Q: What is the starting design, and how does it sit on its target?

A: It is a helical minibinder of 77 residues, set against an mRNA interferase from the Terrabacteria group. All structures and binding outcomes here are computed, not measured.

Target: MSNEARQSLPSLKQQQDANGSTPNPRRGEIWDVNWSPGRGAEQQGTRPALVIQNDRGNSSSSYPLTIVASMSRTERELPLHVRITPTPNNGLTDYTDVKCEQIMTIEKSRLIRRRGSISADELYRVDQALRISLHLLRD

Starting binder: MSKSIKEKILEEAEEYIESLESLEGVDEDEIEYIEKKGRKLKKVLEKGGDEELLELFKKFVKTSNLQYLKRIIRRVQ

Folding the sequences together gives this model.
Amino acid sequence: MSNEARQSLPSLKQQQDANGSTPNPRRGEIWDVNWSPGRGAEQQGTRPALVIQNDRGNSSSSYPLTIVASMSRTERELPLHVRITPTPNNGLTDYTDVKCEQIMTIEKSRLIRRRGSISADELYRVDQALRISLHLLRD
Amino acid sequence: MSKSIKEKILEEAEEYIESLESLEGVDEDEIEYIEKKGRKLKKVLEKGGDEELLELFKKFVKTSNLQYLKRIIRRVQ
């Protein structure tokens, strides 16, 4: 039996592992997310987002949710936005901001394709920006 | 640095921190307000001429770590 019969889905389809299961996300990864079918003011189509949920929840096969922050190529000088440098490791082609004030819980089934991971320094800055947006200040 | 400049730095730093912590909306008007408060604090810090305070502000800009702004407040109090 050929391994080629178990090839990945087309580029617009959800990425799956060899067993047909969706790969678990990890904190600090950039994923293409299917916002369709969205309702109301939700984003539409496929857009990248940064996974910010802890990895215990991300790795659990019985927990269907994750938490992401929106990403946009629009640059703003705002401490709540973290600029990510495009690299082969993160799969971005342009500078892209993580918008730490735009976080949401989504079903893992909306995760389509992993682009890669941001750097440790970038994730540290995301952590600090999230502390501002979520009012998680020391003392 | 004069006492009146220290008081203005304190006022602007507290207002900037409050604007970041009081996110009642993320629309363009709120974002512009936060950006203006940041620029105003920077200008007052430049007028004060204290290189250590300016370095703390630069560290905040680079890291988004709010503790650097709080250290500015502690140093001028």
């Amino acid at each position: 039996m050929s391994n080629e019969a178990r090839q990945s889905l087309p580029s617009l389809k959800q990425q799956q592992d060899a067993n047909g299961s969706t790969p678990n996300p990890r904190r600090g990864e950039i994923w293409d997310v299917n916002w369709s079918p969205g309702r109301g003011a939700e984003q539409q189509g496929t857009r990248p987002a940064l996974v910010i949920q802890n990895d215990r929840g991300n790795s659990s096969s019985s927990y269907p949710l994750t938490i992401v922050a929106s990403m946009s190529r629009t640059e703003r000088e705002l401490p709540l936005h973290v600029r990510i440098t495009p690299t082969p490791n993160n799969g971005l082609t342009d500078y892209t901001d993580v918008k730490c004030e735009q976080i949401m819980t989504i079903e893992k089934s909306r995760l389509i394709r992993r682009r890669g991971s941001i750097s440790a320094d970038e994730l540290y800055r995301v952590d600090q920006a999230l502390r501002i947006s979520l009012h998680l200040l020391r003392d | 640095m004069s006492k009146s400049i220290k008081e203005k730095i304190l006022e602007e730093a507290e207002e900037y921190i409050e604007s970041l912590e009081s996110l009642e909306g993320v629309d363009e008007d709120e974002i512009e307000y936060i950006e203006k408060k940041g620029r105003k604090l920077k200008k007052v810090l430049e007028k004060g001429g204290d290189e250590e305070l300016l370095e703390l502000f630069k560290k905040f800009v680079k890291t988004s770590n709010l503790q650097y702004l709080k250290r500015i407040i502690r140093r001028v109090q």

The binder's Leu20, Ile31, Ile34 and Phe60 gather around the target's Leu78 and Pro79 loop, while its Glu28 and Glu35 pair with target Arg76. Binder residues 61 to 66 lie along the target helix running from Asp121 to Ser133. Each mutant is compared with the reference, the best design up to that point.

Q: How would glutamate in place of Lys62, with glycine in place of Ser64, change the binder's engagement?

A: It weakens predicted engagement, and no reliable pose emerges. Lys62 only grazes target Arg125, but Ser64 hydrogen-bonds to the backbone of target Pro79 and rests against Gln128 and Ala129. Losing the serine hydroxyl may matter, though either change could be responsible.

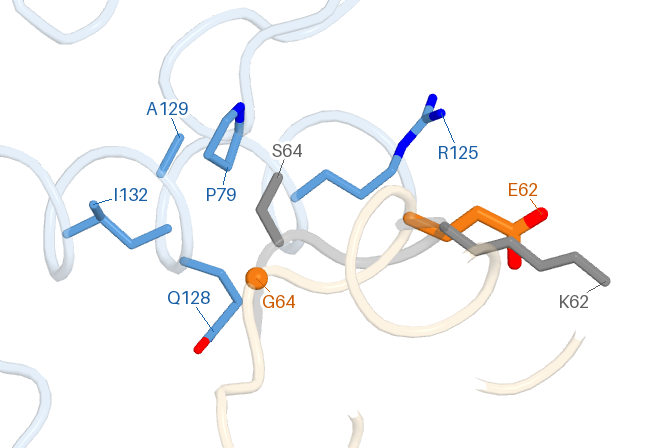
Glycine in place of Ser64 and glutamate in place of Lys62 near target Pro79, Arg125 and Gln128, with old side chains gray, new ones orange and target residues blue. The close-ups each come from a single predicted structure, whose polar contacts are dashed; only those that persist from model to model count as bonds in the text.

Q: With tyrosine in place of Lys62, would the binder lose grip?

A: No, its predicted grip tightens. The tyrosine, in the third helix, lies against target Arg125 and hydrogen-bonds to Asp121. A neutral ring probably suits the arginine better than another positive charge does. This mutant becomes the reference.

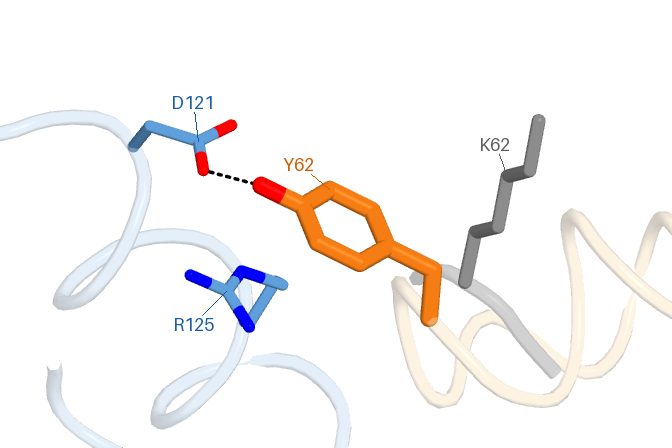
Tyrosine in place of Lys62, with target Asp121 and Arg125.

Q: Is isoleucine in place of Ser64 harmful or helpful?

A: Very harmful, by prediction, with no convincing placement on the target. This loop serine touches both the target's loop and its helix. Isoleucine, like glycine, has no hydroxyl to offer target Pro79, and its bulk may also crowd the site.

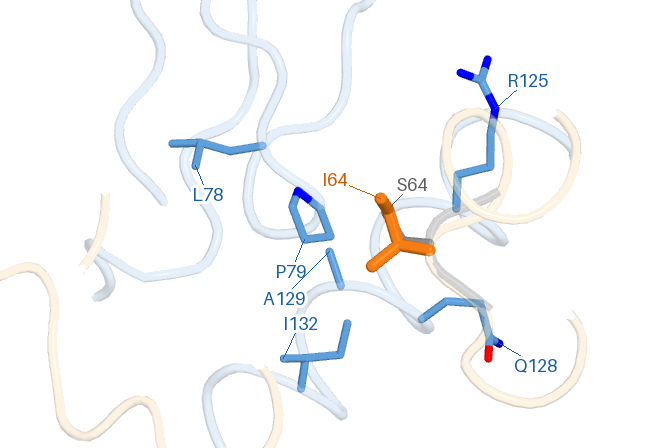
Isoleucine in place of Ser64, with target Pro79, Gln128 and Ala129.

Q: With lysine in place of Glu21, does the binder hold on any differently?

A: Yes, it is predicted to hold on better. The first-helix glutamate meets target Leu137 and makes a backbone hydrogen bond with His135. Lysine forms a salt bridge with target Asp139, so a positive charge seems to suit this acidic end of the chain. Although the binder's Tyr62 loses its hydrogen bond, this becomes the reference.

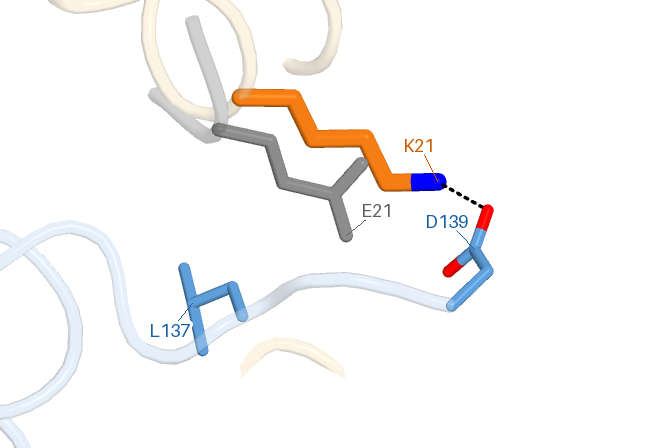
Lysine in place of Glu21, with target Leu137 and Asp139.

Q: What does glutamate in place of Leu20 do to the interaction?

A: It greatly loosens the modelled interaction, leaving the pose unresolved. Leu20 sits against target Pro79, a nonpolar surface that would offer a carboxylate little compensation for shedding its water.

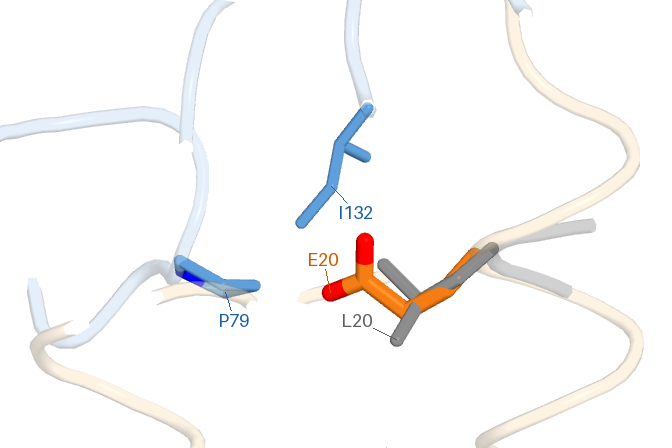
Glutamate in place of Leu20, with target Pro79 and Ile132.

Q: How would histidine in place of Leu23 affect engagement?

A: Predicted engagement is essentially unchanged. This loop residue keeps its backbone hydrogen bond with target His135, and the histidine adds packing and another hydrogen bond there. Extra contacts do not guarantee a gain, and the leucine stays.

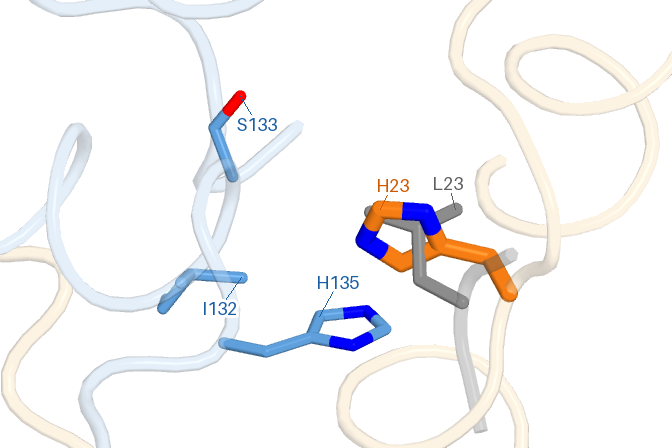
Histidine in place of Leu23, with target Ile132, Ser133 and His135.

Q: Would threonine in place of Tyr16 cost the binder its grip?

A: Yes, the expected grip loosens sharply, and no dependable pose remains. Tyr16 only brushes target Pro79, too little to explain this. Its ring may support the first helix and the neighboring binding residues.

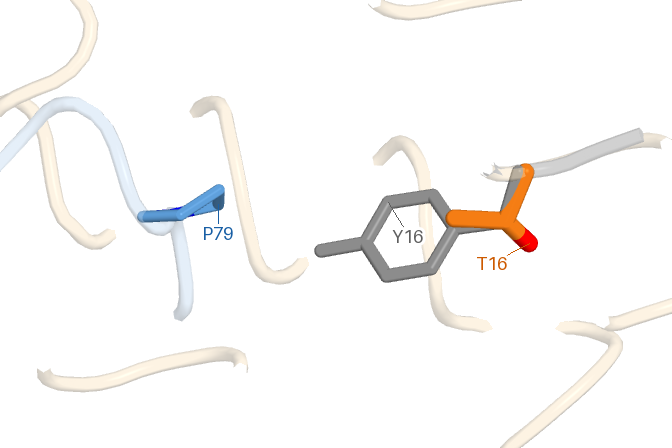
Threonine in place of Tyr16, with target Pro79.

Q: Is arginine in place of Tyr16, with threonine in place of Val61, helpful or harmful?

A: Very harmful in the predictions, again without a settled pose. Val61 leans on target Glu77, and threonine makes that spot more polar. The effects cannot be separated, but both mutants lacking the ring at position 16 fare badly.

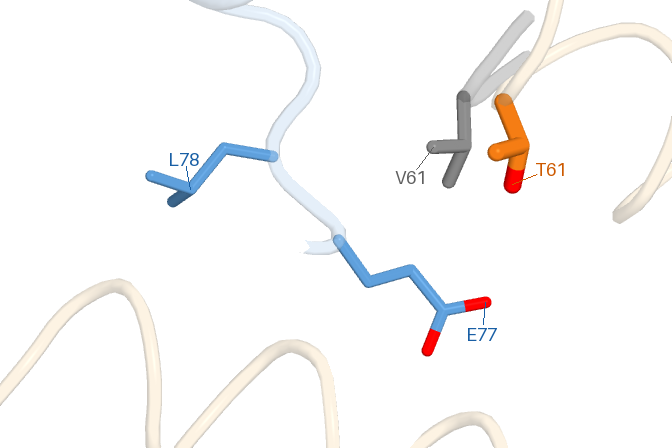
Threonine in place of Val61, with target Glu77 and Leu78.

Q: Does glutamine in place of Lys42 alter the binder's hold?

A: Yes, the computed hold is far weaker, and the binder's position becomes uncertain. Lys42, in the second helix, lies against target Glu77 and forms a salt bridge with it. Glutamine removes the charge, which is the likely cost.

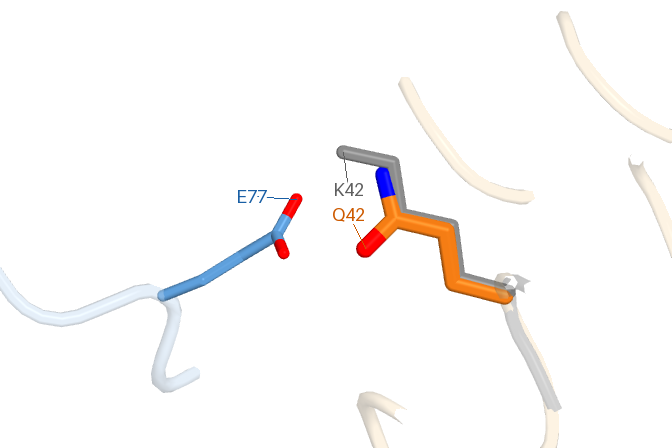
Glutamine in place of Lys42, with target Glu77.

Q: What does asparagine in place of Ile34 do to the interaction?

A: It is predicted to loosen it severely, with no trustworthy pose. Ile34 only skims target Leu78 and Leu80 in the reference, so direct contact explains little. A polar amide may fit poorly among these nonpolar neighbors, and asparagine is also a poor helix former.

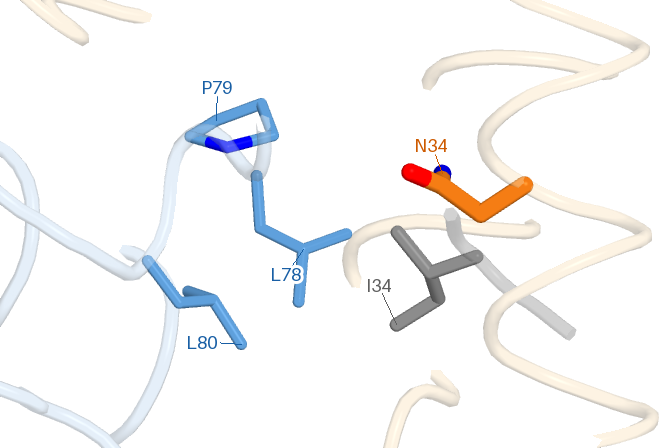
Asparagine in place of Ile34, with target Leu78, Pro79 and Leu80.

Q: How would leucine in place of Ile31 change engagement?

A: It strengthens predicted engagement. Isoleucine touches target Leu78 and Glu101, whereas leucine keeps only Leu78. Elsewhere, the binder's Leu20 reaches target Ile132, its Ile34 reaches Pro79, and its Arg39 pairs with Glu77. Binder Lys21 loses its salt bridge, Leu23 its backbone hydrogen bond and Lys42 its packing. Leucine's shape may let the second helix settle better. This is the new reference.

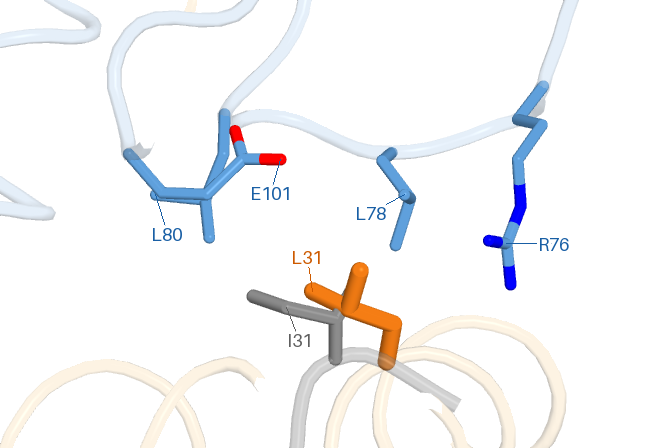
Leucine in place of Ile31, with target Leu78 and Glu101.

Q: With glutamine in place of Lys8, would the grip slip?

A: No, the modelled grip stays about the same. Neither side chain at this first-helix position has lasting contact with the target. The bridge from binder Lys21 to target Asp139 returns without evident benefit, and the change is not kept.

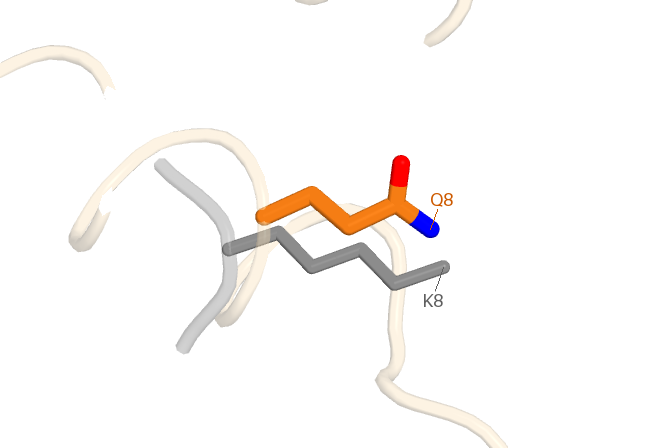
Glutamine in place of Lys8, with no target residue close enough to draw.

Q: Is glutamate in place of Arg71 harmful or helpful?

A: Neither, the predictions suggest. This fourth-helix position does not steadily touch the target with either charge. A few contacts appear elsewhere, including binder Leu66 against target Ile132, but the reference stands.

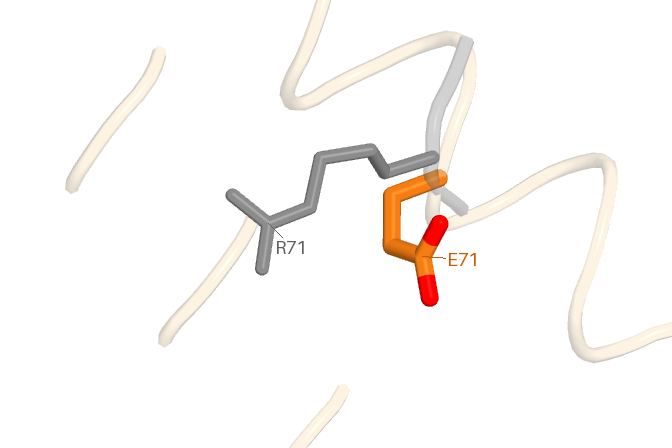
Glutamate in place of Arg71, with no target residue close enough to draw.

Q: Does the binder hold on differently with isoleucine in place of Thr63?

A: Yes, its predicted hold drops steeply, and no clear pose is found. Thr63 makes only glancing contact with target Arg125 and Gln128, which hardly accounts for that. Its small size or hydroxyl may help shape the end of the third helix, just before the binder's Ser64.

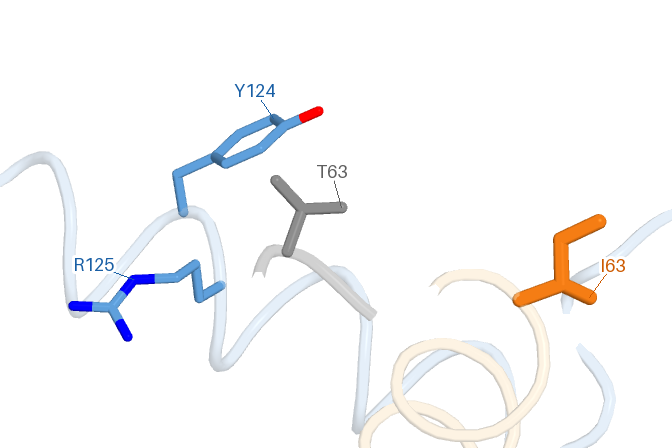
Isoleucine in place of Thr63, with target Tyr124 and Arg125.

Q: What does arginine in place of Glu35 do to the interaction?

A: It loosens the computed interaction. Glu35 lies along target Arg76, Glu77 and Leu78, forming a salt bridge with Arg76. The new arginine still touches Glu77 but brings a positive charge close to Arg76, probably turning attraction into repulsion.

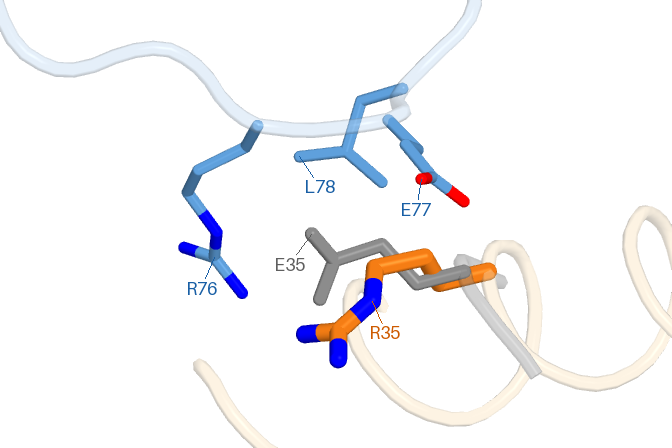
Arginine in place of Glu35, with target Arg76, Glu77 and Leu78.

Q: How would lysine in place of Leu54, with glutamate in place of Gln67, affect engagement?

A: Together they strengthen predicted engagement, and both enter the reference. Neither position, in the third and fourth helices respectively, has steady target contact before or after. The binder's Leu66 gains contact with target Ile132, but it also does so with glutamate in place of Arg71, without benefit. The contacts leave the gain unexplained, and neither change can be credited alone.

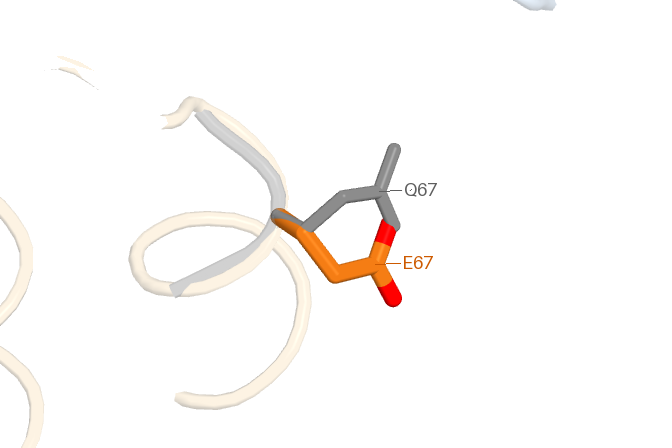
Glutamate in place of Gln67, with no target residue close enough to draw.

Q: With valine in place of Leu20 and arginine in place of Glu32, would the binder lose grip?

A: Yes, its grip is expected to loosen. Valine still meets target Pro79 and Ile132, though it may fill the space less well. Position 32 stays at the fringe of target Arg76, now with a like charge, and binder Thr63 loses contact with target Tyr124. Either change could be the cause, and neither is kept.

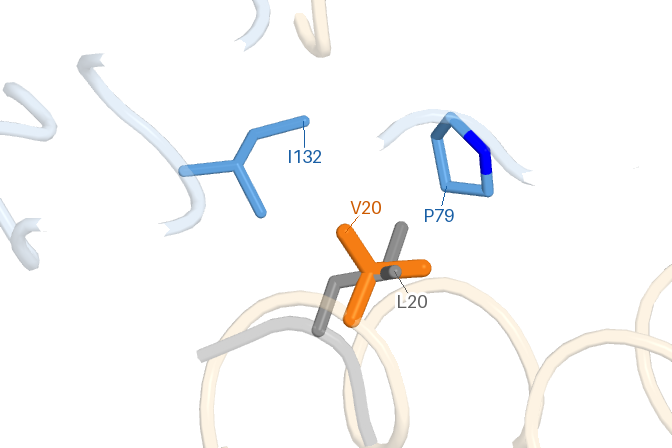
Valine in place of Leu20, with target Pro79 and Ile132.

Q: Which design comes out best overall?

A: The one with tyrosine in place of Lys62, lysine in place of Glu21, leucine in place of Ile31, lysine in place of Leu54 and glutamate in place of Gln67. Its predicted binding is far better than the starting design's, and its interface is modelled with confidence.

Final binder: MSKSIKEKILEEAEEYIESLKSLEGVDEDELEYIEKKGRKLKKVLEKGGDEELKELFKKFVYTSNLEYLKRIIRRVQ

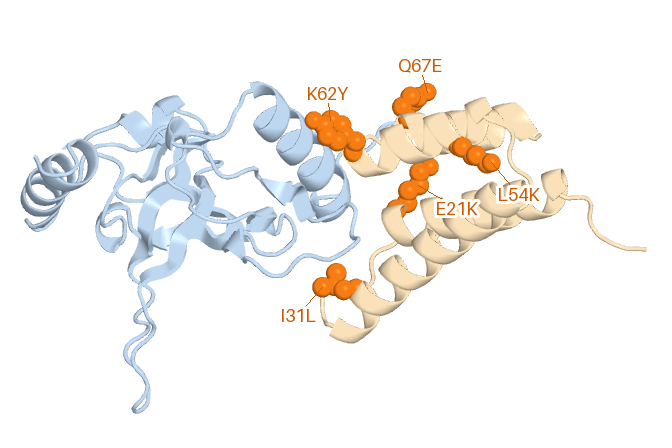
The whole final complex, with the target pale blue, the binder pale orange and side chains that differ from the start as orange spheres.

Q: What does this target want from a binder?

A: The predictions favor nonpolar side chains around the target's Leu78, Pro79 and Ile132, supplied by the binder's Leu20, Leu31, Ile34, Phe60 and Leu66. They favor serine at binder position 64, hydrogen-bonded to the backbone of target Pro79, and tyrosine at 62, against target Asp121 and Arg125.

Around that center they favor complementary charges: binder Glu28 and Glu35 for target Arg76, and binder Arg39 and Lys42 toward target Glu77. Lysine is preferred to glutamate at binder position 21, although in the final model it meets target His135 and Leu137 without bridging to Asp139.

They disfavor an acid at binder position 20, a polar amide at 34, a positive charge at 35, loss of the charge at 42, and bulky nonpolar replacements at 63 or 64. They also favor keeping the binder's Tyr16, since a residue that hardly touches the target can still matter greatly to predicted binding.